Student: The target is an HTH lysR-type domain-containing protein from Halomonas, possibly just one domain of it: MSRIPFPPLNTLRAFEAAARLGSFASAAQELSLTPAAVSHRIKELEGRLDIALFVRLPRGVLLTESGRRYYGRLSNVFTQIEQATKELRQQGVDGPLTLSAPHSFIH

The starting nanobody is: EVQLVESGGGLVQPGGSLRLSCAASGFTISSYSMAWFRQAPGKEREFVAESFEEDLTTYGASVVGRFTMSRDDSKNTVYLQMNSLRAEDTAVYYCAAGNKYRARRDFDYWGQGTLVTVSS

Predicted starting complex, target first:
Amino acid sequence: MSRIPFPPLNTLRAFEAAARLGSFASAAQELSLTPAAVSHRIKELEGRLDIALFVRLPRGVLLTESGRRYYGRLSNVFTQIEQATKELRQQGVDGPLTLSAPHSFIH
Amino acid sequence: EVQLVESGGGLVQPGGSLRLSCAASGFTISSYSMAWFRQAPGKEREFVAESFEEDLTTYGASVVGRFTMSRDDSKNTVYLQMNSLRAEDTAVYYCAAGNKYRARRDFDYWGQGTLVTVSS
Repeated sequence: MSRIPFPPLNTLRAFEAAARLGSFASAAQELSLTPAAVSHRIKELEGRLDIALFVRLPRGVLLTESGRRYYGRLSNVFTQIEQATKELRQQGVDGPLTLSAPHSFIH
Repeated sequence: EVQLVESGGGLVQPGGSLRLSCAASGFTISSYSMAWFRQAPGKEREFVAESFEEDLTTYGASVVGRFTMSRDDSKNTVYLQMNSLRAEDTAVYYCAAGNKYRARRDFDYWGQGTLVTVSS
């Protein structure tokens, strides 16, 4: 059984971070991207969904009603990813010699 | 006047449970995003839970699966059921309220907090 298609994960990451942090600049900082790259990924997501998720204002952004509901669902998904990663790091020591392997972990 | 008043904190042993309440006055919680935060000694304030809709709540990674937030609009009150408590859950717990449509967890109203101590 194949998975049901969903938007590209990088667009979902950009949206979740921007919604949680309240700005494209803050999301860019967290994701190691430029604000323009965050904006582009969110526009791509909105285009694929054909749904506006933010209202852009002169002094910032607000979630649309659809954006708020979608963010709430995605926040739970990314929280579970974060929890799974934390559990792996807490259990990932098979012995002292494996501690050098997780240099790719990101907080 | 807008007030959020937390209650239900106390001393509990590891593995135990507590239920926190946050009673709101001066506004109707159904019009707001409601949240719980906590602050342990020497640490920054940490997100615990946020109620987006009556049927949608999100949690911080450190508490997911152990804590459950709920709201009772008829009593204008939100709750945090805390199960499987651990020493690292020791903190002052704060209730917060903010605009449902703001794109970040920037809450306008905060309670004074209730202390939870998890110790054997």

Tutor: Every structure and change in binding here is a model's prediction, not an observation.

Student: Numbering sequentially along each chain, what happens with Lys100Trp and Arg105Leu in the nanobody's CDR3?

Tutor: Lys100 lies against target Arg68, with a hydrogen bond involving backbone, and Arg105 hydrogen-bonds to target Tyr71 and Ser75. The mutant is a far poorer predicted binder than the starting design, our baseline, and has no reliable pose. Leucine cannot make arginine's side-chain hydrogen bonds, though either mutation could be responsible.

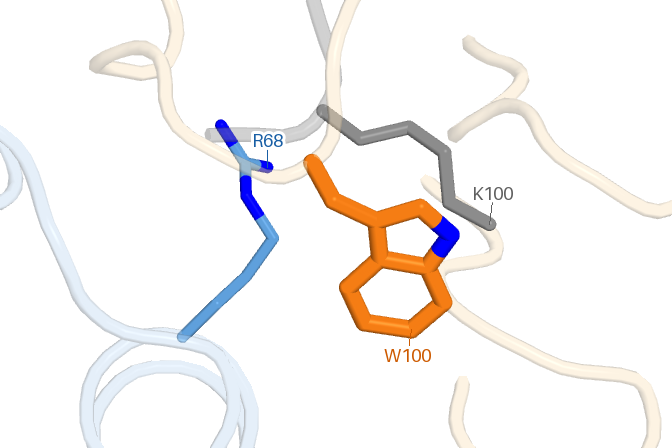
Lys100Trp beside target Arg68, with the old side chain gray, the new one orange and target residues blue. Only one of the repeated predictions is pictured each time, with dashes for its possible hydrogen bonds; the description keeps to bonds found in a majority of the models.

Student: What about Thr58Asn in CDR2 with Ala103Glu in CDR3?

Tutor: Thr58 touches target Ser75. Ala103 rests on target Phe54 and Val61 and shares a backbone hydrogen bond with Gly22. This pair underperforms badly in silico, and the model cannot place it with confidence. A charged glutamate may suit that hydrophobic patch poorly, but its effect is not isolated.

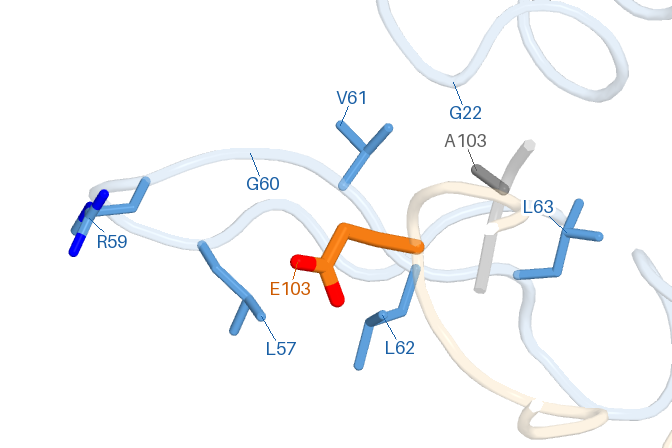
Ala103Glu overlaid on the baseline's pose, near target Gly22, Val61, Leu62 and Leu63.

Student: And Phe52Trp alone?

Tutor: Phe52, in CDR2, nestles against target Arg68, Tyr71 and Gly72, with a backbone hydrogen bond to Arg68. With tryptophan, the nanobody is less likely to bind, by the model. Its pose is uncertain, but the larger ring may fit less well against this helix.

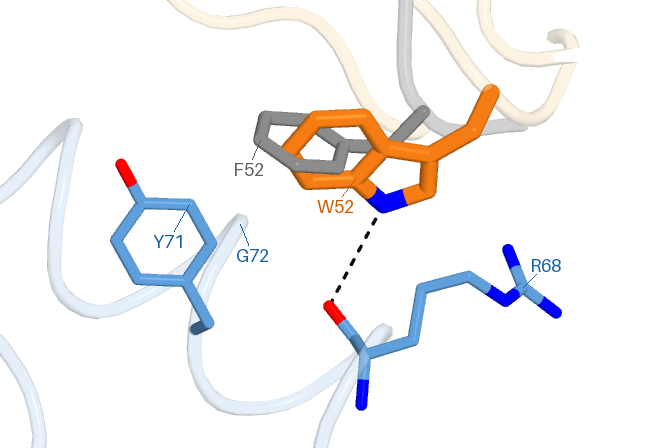
Phe52Trp with target Arg68, Tyr71 and Gly72.

Student: Suppose that position becomes small and polar, with Phe52Asn?

Tutor: That removes the ring covering those same target residues. It too is a poorer predicted binder, with no dependable pose. Glycine leaves an open spot on the target helix, and phenylalanine may be about the right size to cover it.

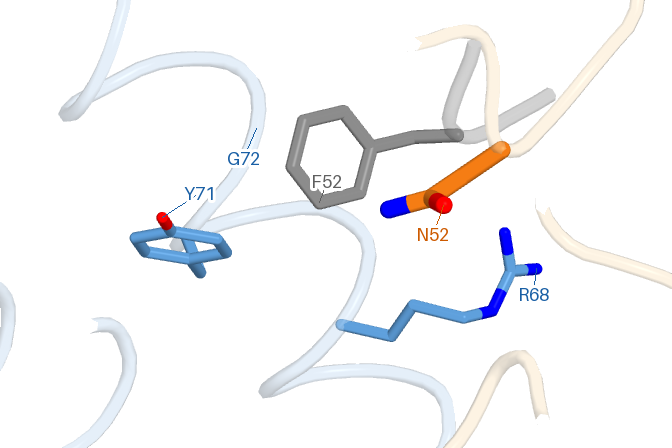
Phe52Asn with target Arg68, Tyr71 and Gly72.

Student: How does Ser33Glu with Leu56Val fare?

Tutor: Ser33, in CDR1, only grazes target Arg68, while Leu56, in CDR2, sits on target Gly72 and Arg73. The model rates this mutant much less likely to bind and finds no convincing placement. Valine may lack leucine's reach, although the glutamate could also matter.

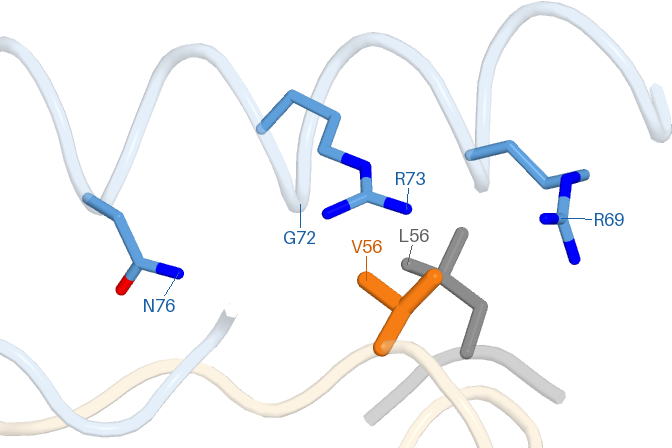
Leu56Val near target Arg69, Gly72, Arg73 and Asn76.

Student: What does Leu56Arg do by itself?

Tutor: It replaces the hydrophobic contact with target Gly72 and Arg73. In silico, it underperforms by a wide margin. There is no trustworthy pose, but a positive charge beside target Arg69 and Arg73 is plausibly repelled.

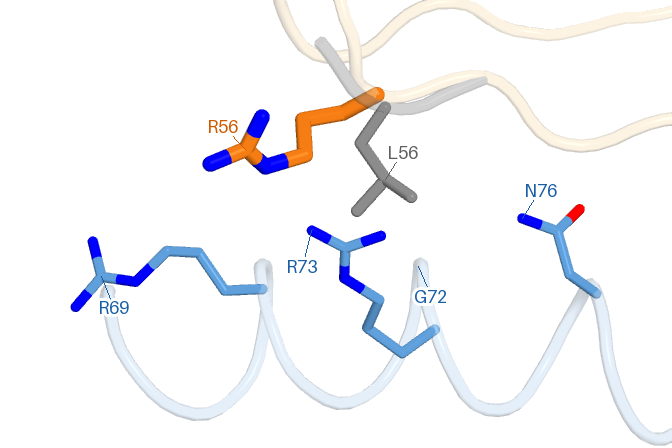
Leu56Arg overlaid on the baseline's pose, near target Arg69, Gly72, Arg73 and Asn76.

Student: And Arg102Ser, in CDR3?

Tutor: Arg102 just brushes target Leu62 and Leu63. The mutant is a much poorer predicted binder, without a settled pose. Such light contacts do not explain so large a drop.

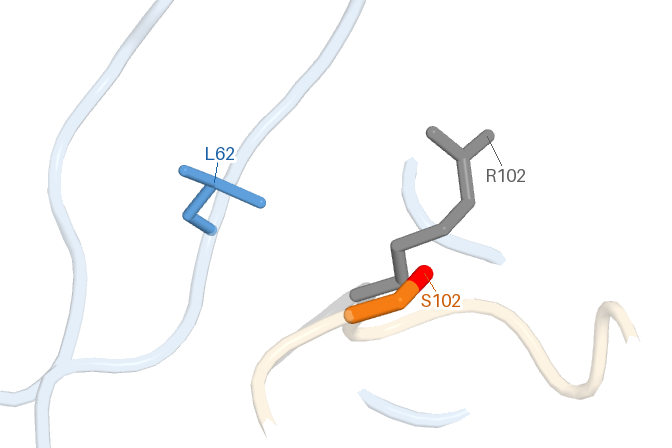
Arg102Ser beside target Leu62.

Student: What comes of Thr58Gln with Arg104Thr?

Tutor: Thr58 meets target Ser75. Arg104, in CDR3, leans on target Gly22, and its backbone hydrogen-bonds to that of Ala19. By the model, binding becomes far less likely. With two mutations and no credible pose, the cause stays open.

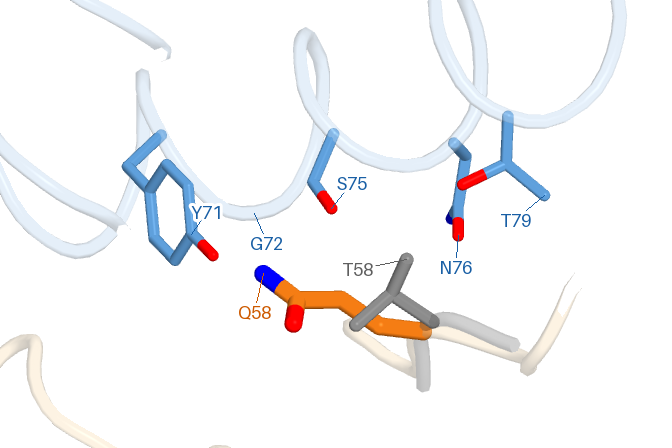
Thr58Gln near target Tyr71, Gly72, Ser75, Asn76 and Thr79.

Student: How about Phe52Tyr with Lys100Glu?

Tutor: Both original residues press against target Arg68, and Phe52 also covers Tyr71 and Gly72. The mutant underperforms heavily in silico, and its placement is unclear. Glutamate might be expected to attract Arg68, but any such benefit fails to show. Tyrosine's added hydroxyl may crowd the site, though the effects cannot be separated.

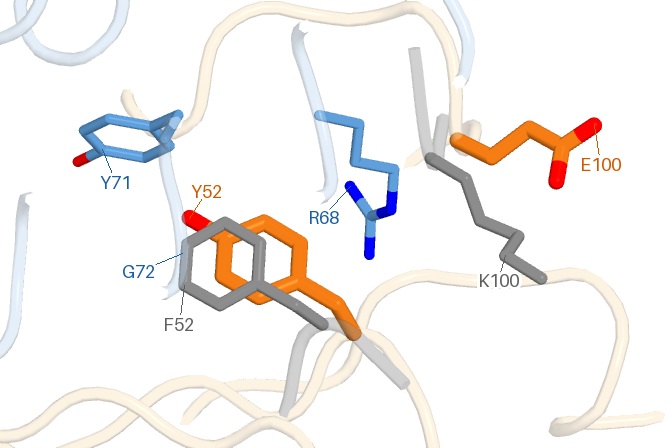
Phe52Tyr and Lys100Glu overlaid on the baseline's pose, with target Arg68, Tyr71 and Gly72.

Student: And Ser33Val with Arg104Lys?

Tutor: Ser33 is at the fringe of target Arg68, and Arg104 contacts target Ala19 and Gly22. This is a poorer predicted binder, again lacking a reliable pose. Keeping the charge at 104 is not enough in this pairing, and the contacts do not say why.

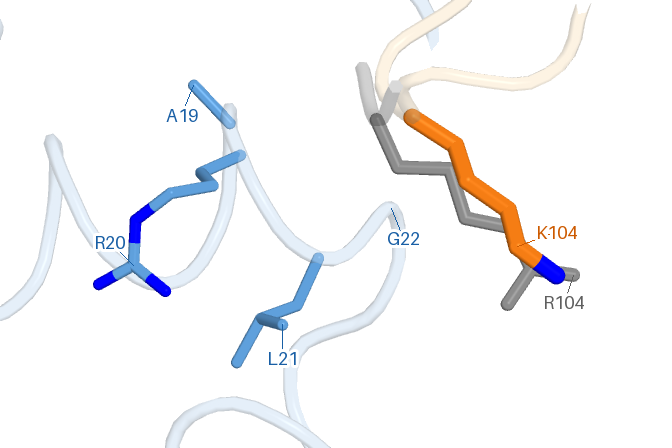
Arg104Lys near target Ala19, Arg20, Leu21 and Gly22.

Student: What if CDR3 takes both Arg104Trp and Arg105Trp?

Tutor: These arginines meet target Ala19 and Gly22, and Tyr71 and Ser75, respectively. The model makes the mutant much less likely to bind and cannot position it with any certainty. Adjacent bulky rings may be hard to accommodate.

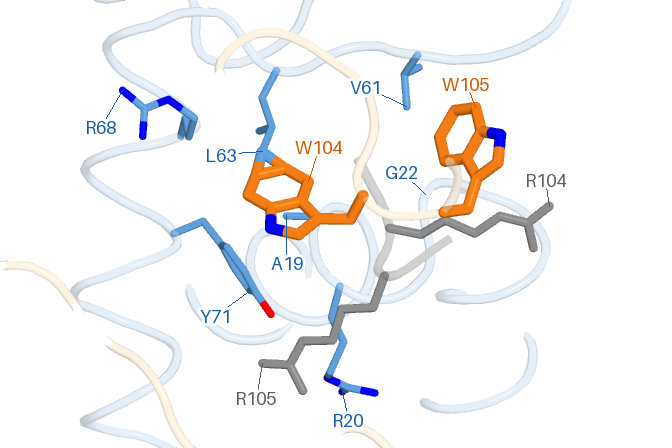
Arg104Trp and Arg105Trp amid target Ala19, Arg20, Gly22, Val61, Leu63, Arg68 and Tyr71.

Student: And Arg104Gly alone?

Tutor: That strips the side chain from the residue lying on target Gly22 and bonded to Ala19. The mutant outperforms the baseline in silico by a large margin, so it becomes the new baseline. The backbone bond to Ala19 survives, while the Gly22 contact goes. Nanobody Arg102 now rests on target Leu62, and nanobody Ala103 gains a backbone hydrogen bond with target Val61. Glycine probably gives the loop room and freedom to settle, which threonine, lysine and tryptophan would not.

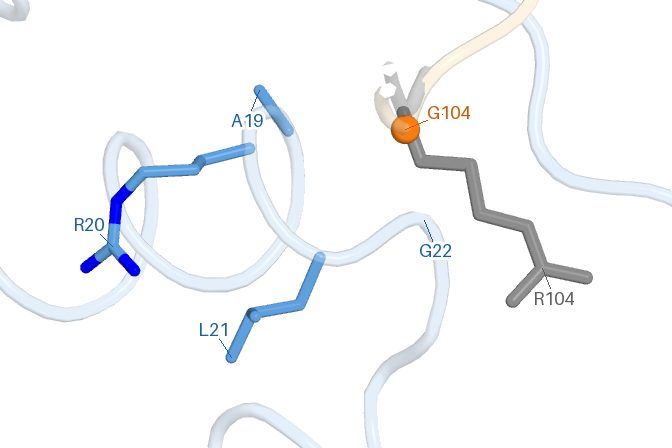
Arg104Gly near target Ala19, Arg20, Leu21 and Gly22.

Student: On that baseline, what do Thr58Arg and Ala103Pro do?

Tutor: Thr58 now touches target Gly72, Ser75 and Asn76. Ala103 touches target Ala19 and Val61, with that backbone bond to Val61. The mutant is a better predicted binder, and both mutations join Gly104 in the baseline.

Arg58 lies along target Tyr71 and Ser75 and hydrogen-bonds to both. Pro103 has no backbone NH and loses the Val61 bond, but fits among target Ala19, Gly22, Phe54, Val61, Leu62 and Leu63. Nanobody Tyr59 adds a backbone hydrogen bond to target Asn76, while nanobody Arg102 and Arg105 lose their packing on target Leu62 and Arg20, respectively. Arginine's reach and proline's compact nonpolar ring may both help, but neither can be credited alone.

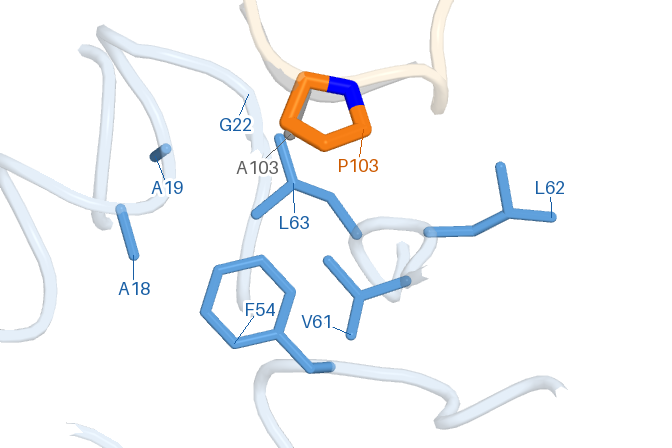
Ala103Pro among target Ala18, Ala19, Gly22, Phe54, Val61, Leu62 and Leu63.

Student: What about Tyr101Ile, in CDR3?

Tutor: Tyr101 spreads over target Leu63, Thr64, Glu65 and Arg68. It hydrogen-bonds to Glu65 and, backbone to backbone, to Leu63. With isoleucine, the design is far less likely to bind, by the model. Of those contacts, only the backbone bond remains, although nanobody Asp55 gains a salt bridge with target Arg69. The lost ring and hydroxyl probably matter more.

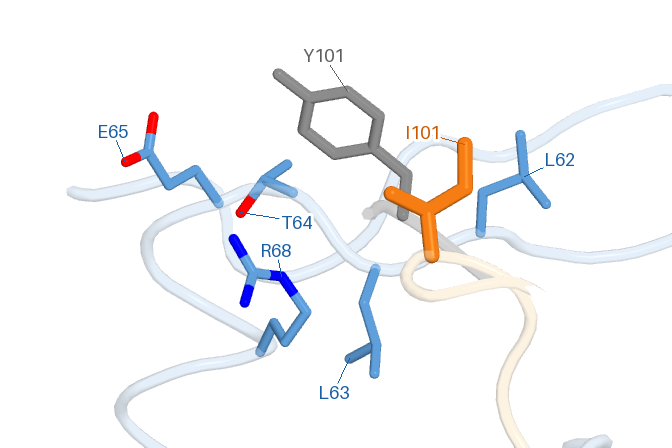
Tyr101Ile with target Leu62, Leu63, Thr64, Glu65 and Arg68.

Student: And Phe52Trp combined with Tyr101Asn?

Tutor: Phe52 still covers target Arg68, Tyr71 and Gly72, and Tyr101 spans the stretch from target Leu63 to Arg68. The result is a much poorer predicted binder. Trp52 keeps the packing but loses the backbone bond to Arg68. Asn101 keeps the Leu63 bond and hydrogen-bonds to Arg68, but gives up tyrosine's packing and Glu65 bond.

Elsewhere, target Arg69 switches its salt bridge from nanobody Glu53 to Asp55, Glu53 no longer sits close to target Glu65, and nanobody Arg102 regains target Leu62. Both mutations may contribute, since Phe52Trp also underperformed alone on the starting design.

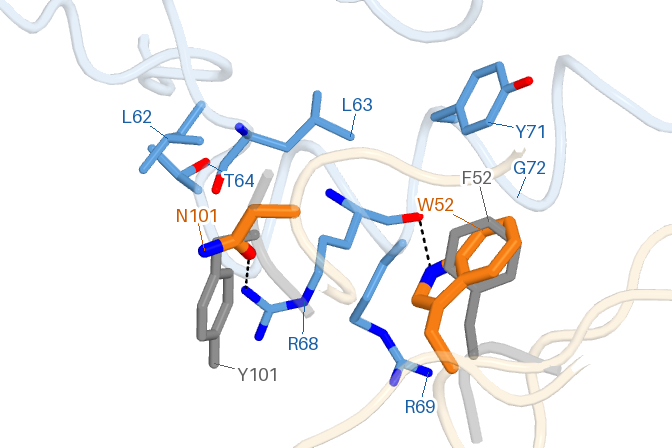
Tyr101Asn and Phe52Trp near target Leu63, Thr64, Arg68, Arg69, Tyr71 and Gly72.

Student: How does Tyr101Leu compare with the baseline?

Tutor: It replaces the same ring, with its broad packing and its bond to target Glu65. It underperforms in silico, though less severely than isoleucine. Leu101 retains the backbone bond and packs against target Leu63, Glu65 and Arg68, but loses Thr64 and the Glu65 hydrogen bond. Nanobody Arg105 also comes near the like-charged target Arg20. Leucine seems to supply part of tyrosine's packing, without its polar tip.

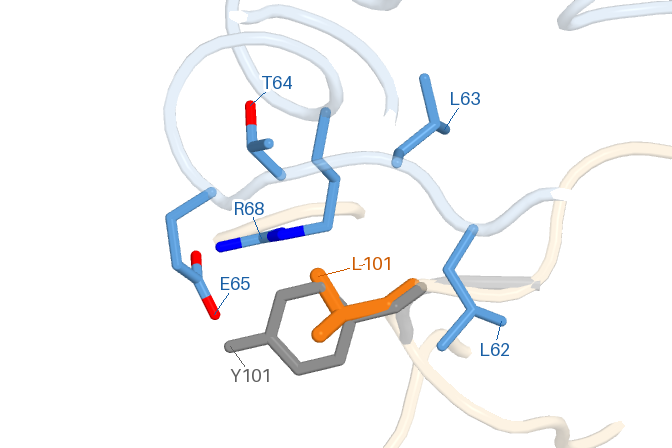
Tyr101Leu with target Leu62, Leu63, Thr64, Glu65 and Arg68.

Student: Which design comes out best overall?

Tutor: The one carrying Thr58Arg, Ala103Pro and Arg104Gly. It is a far better predicted binder than the start, with a confidently modelled interface: EVQLVESGGGLVQPGGSLRLSCAASGFTISSYSMAWFRQAPGKEREFVAESFEEDLTRYGASVVGRFTMSRDDSKNTVYLQMNSLRAEDTAVYYCAAGNKYRPGRDFDYWGQGTLVTVSS

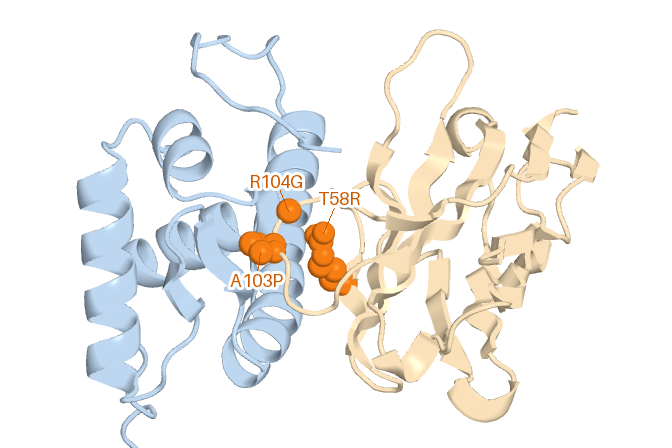
The whole final complex, with the target pale blue, the nanobody pale orange and side chains that differ from the start as orange spheres.

Student: So what does this target want from a binder?

Tutor: The predictions favor CDR2 lying along the target helix around Gly72. That means phenylalanine at 52 against target Arg68, Tyr71 and Gly72, and leucine at 56 beside target Arg69 and Arg73. Nanobody Glu53 forms salt bridges with target Arg68 and Arg69, and nanobody Thr57 and Tyr59 make backbone hydrogen bonds farther along the helix.

In CDR3, they favor tyrosine at 101, for packing and a hydrogen bond to target Glu65, and glycine at 104, whose backbone holds target Ala19. Proline at 103, in the hydrophobic patch around target Phe54 and Val61, is favored jointly with arginine at 58, which reaches target Tyr71 and Ser75.

They argue against resizing Phe52, putting a positive charge at 56, replacing Tyr101 with an aliphatic residue or shortening Arg102 to serine. Charge at 103 and bulk at 104 and 105 also look unfavorable, though that evidence comes only from paired mutations.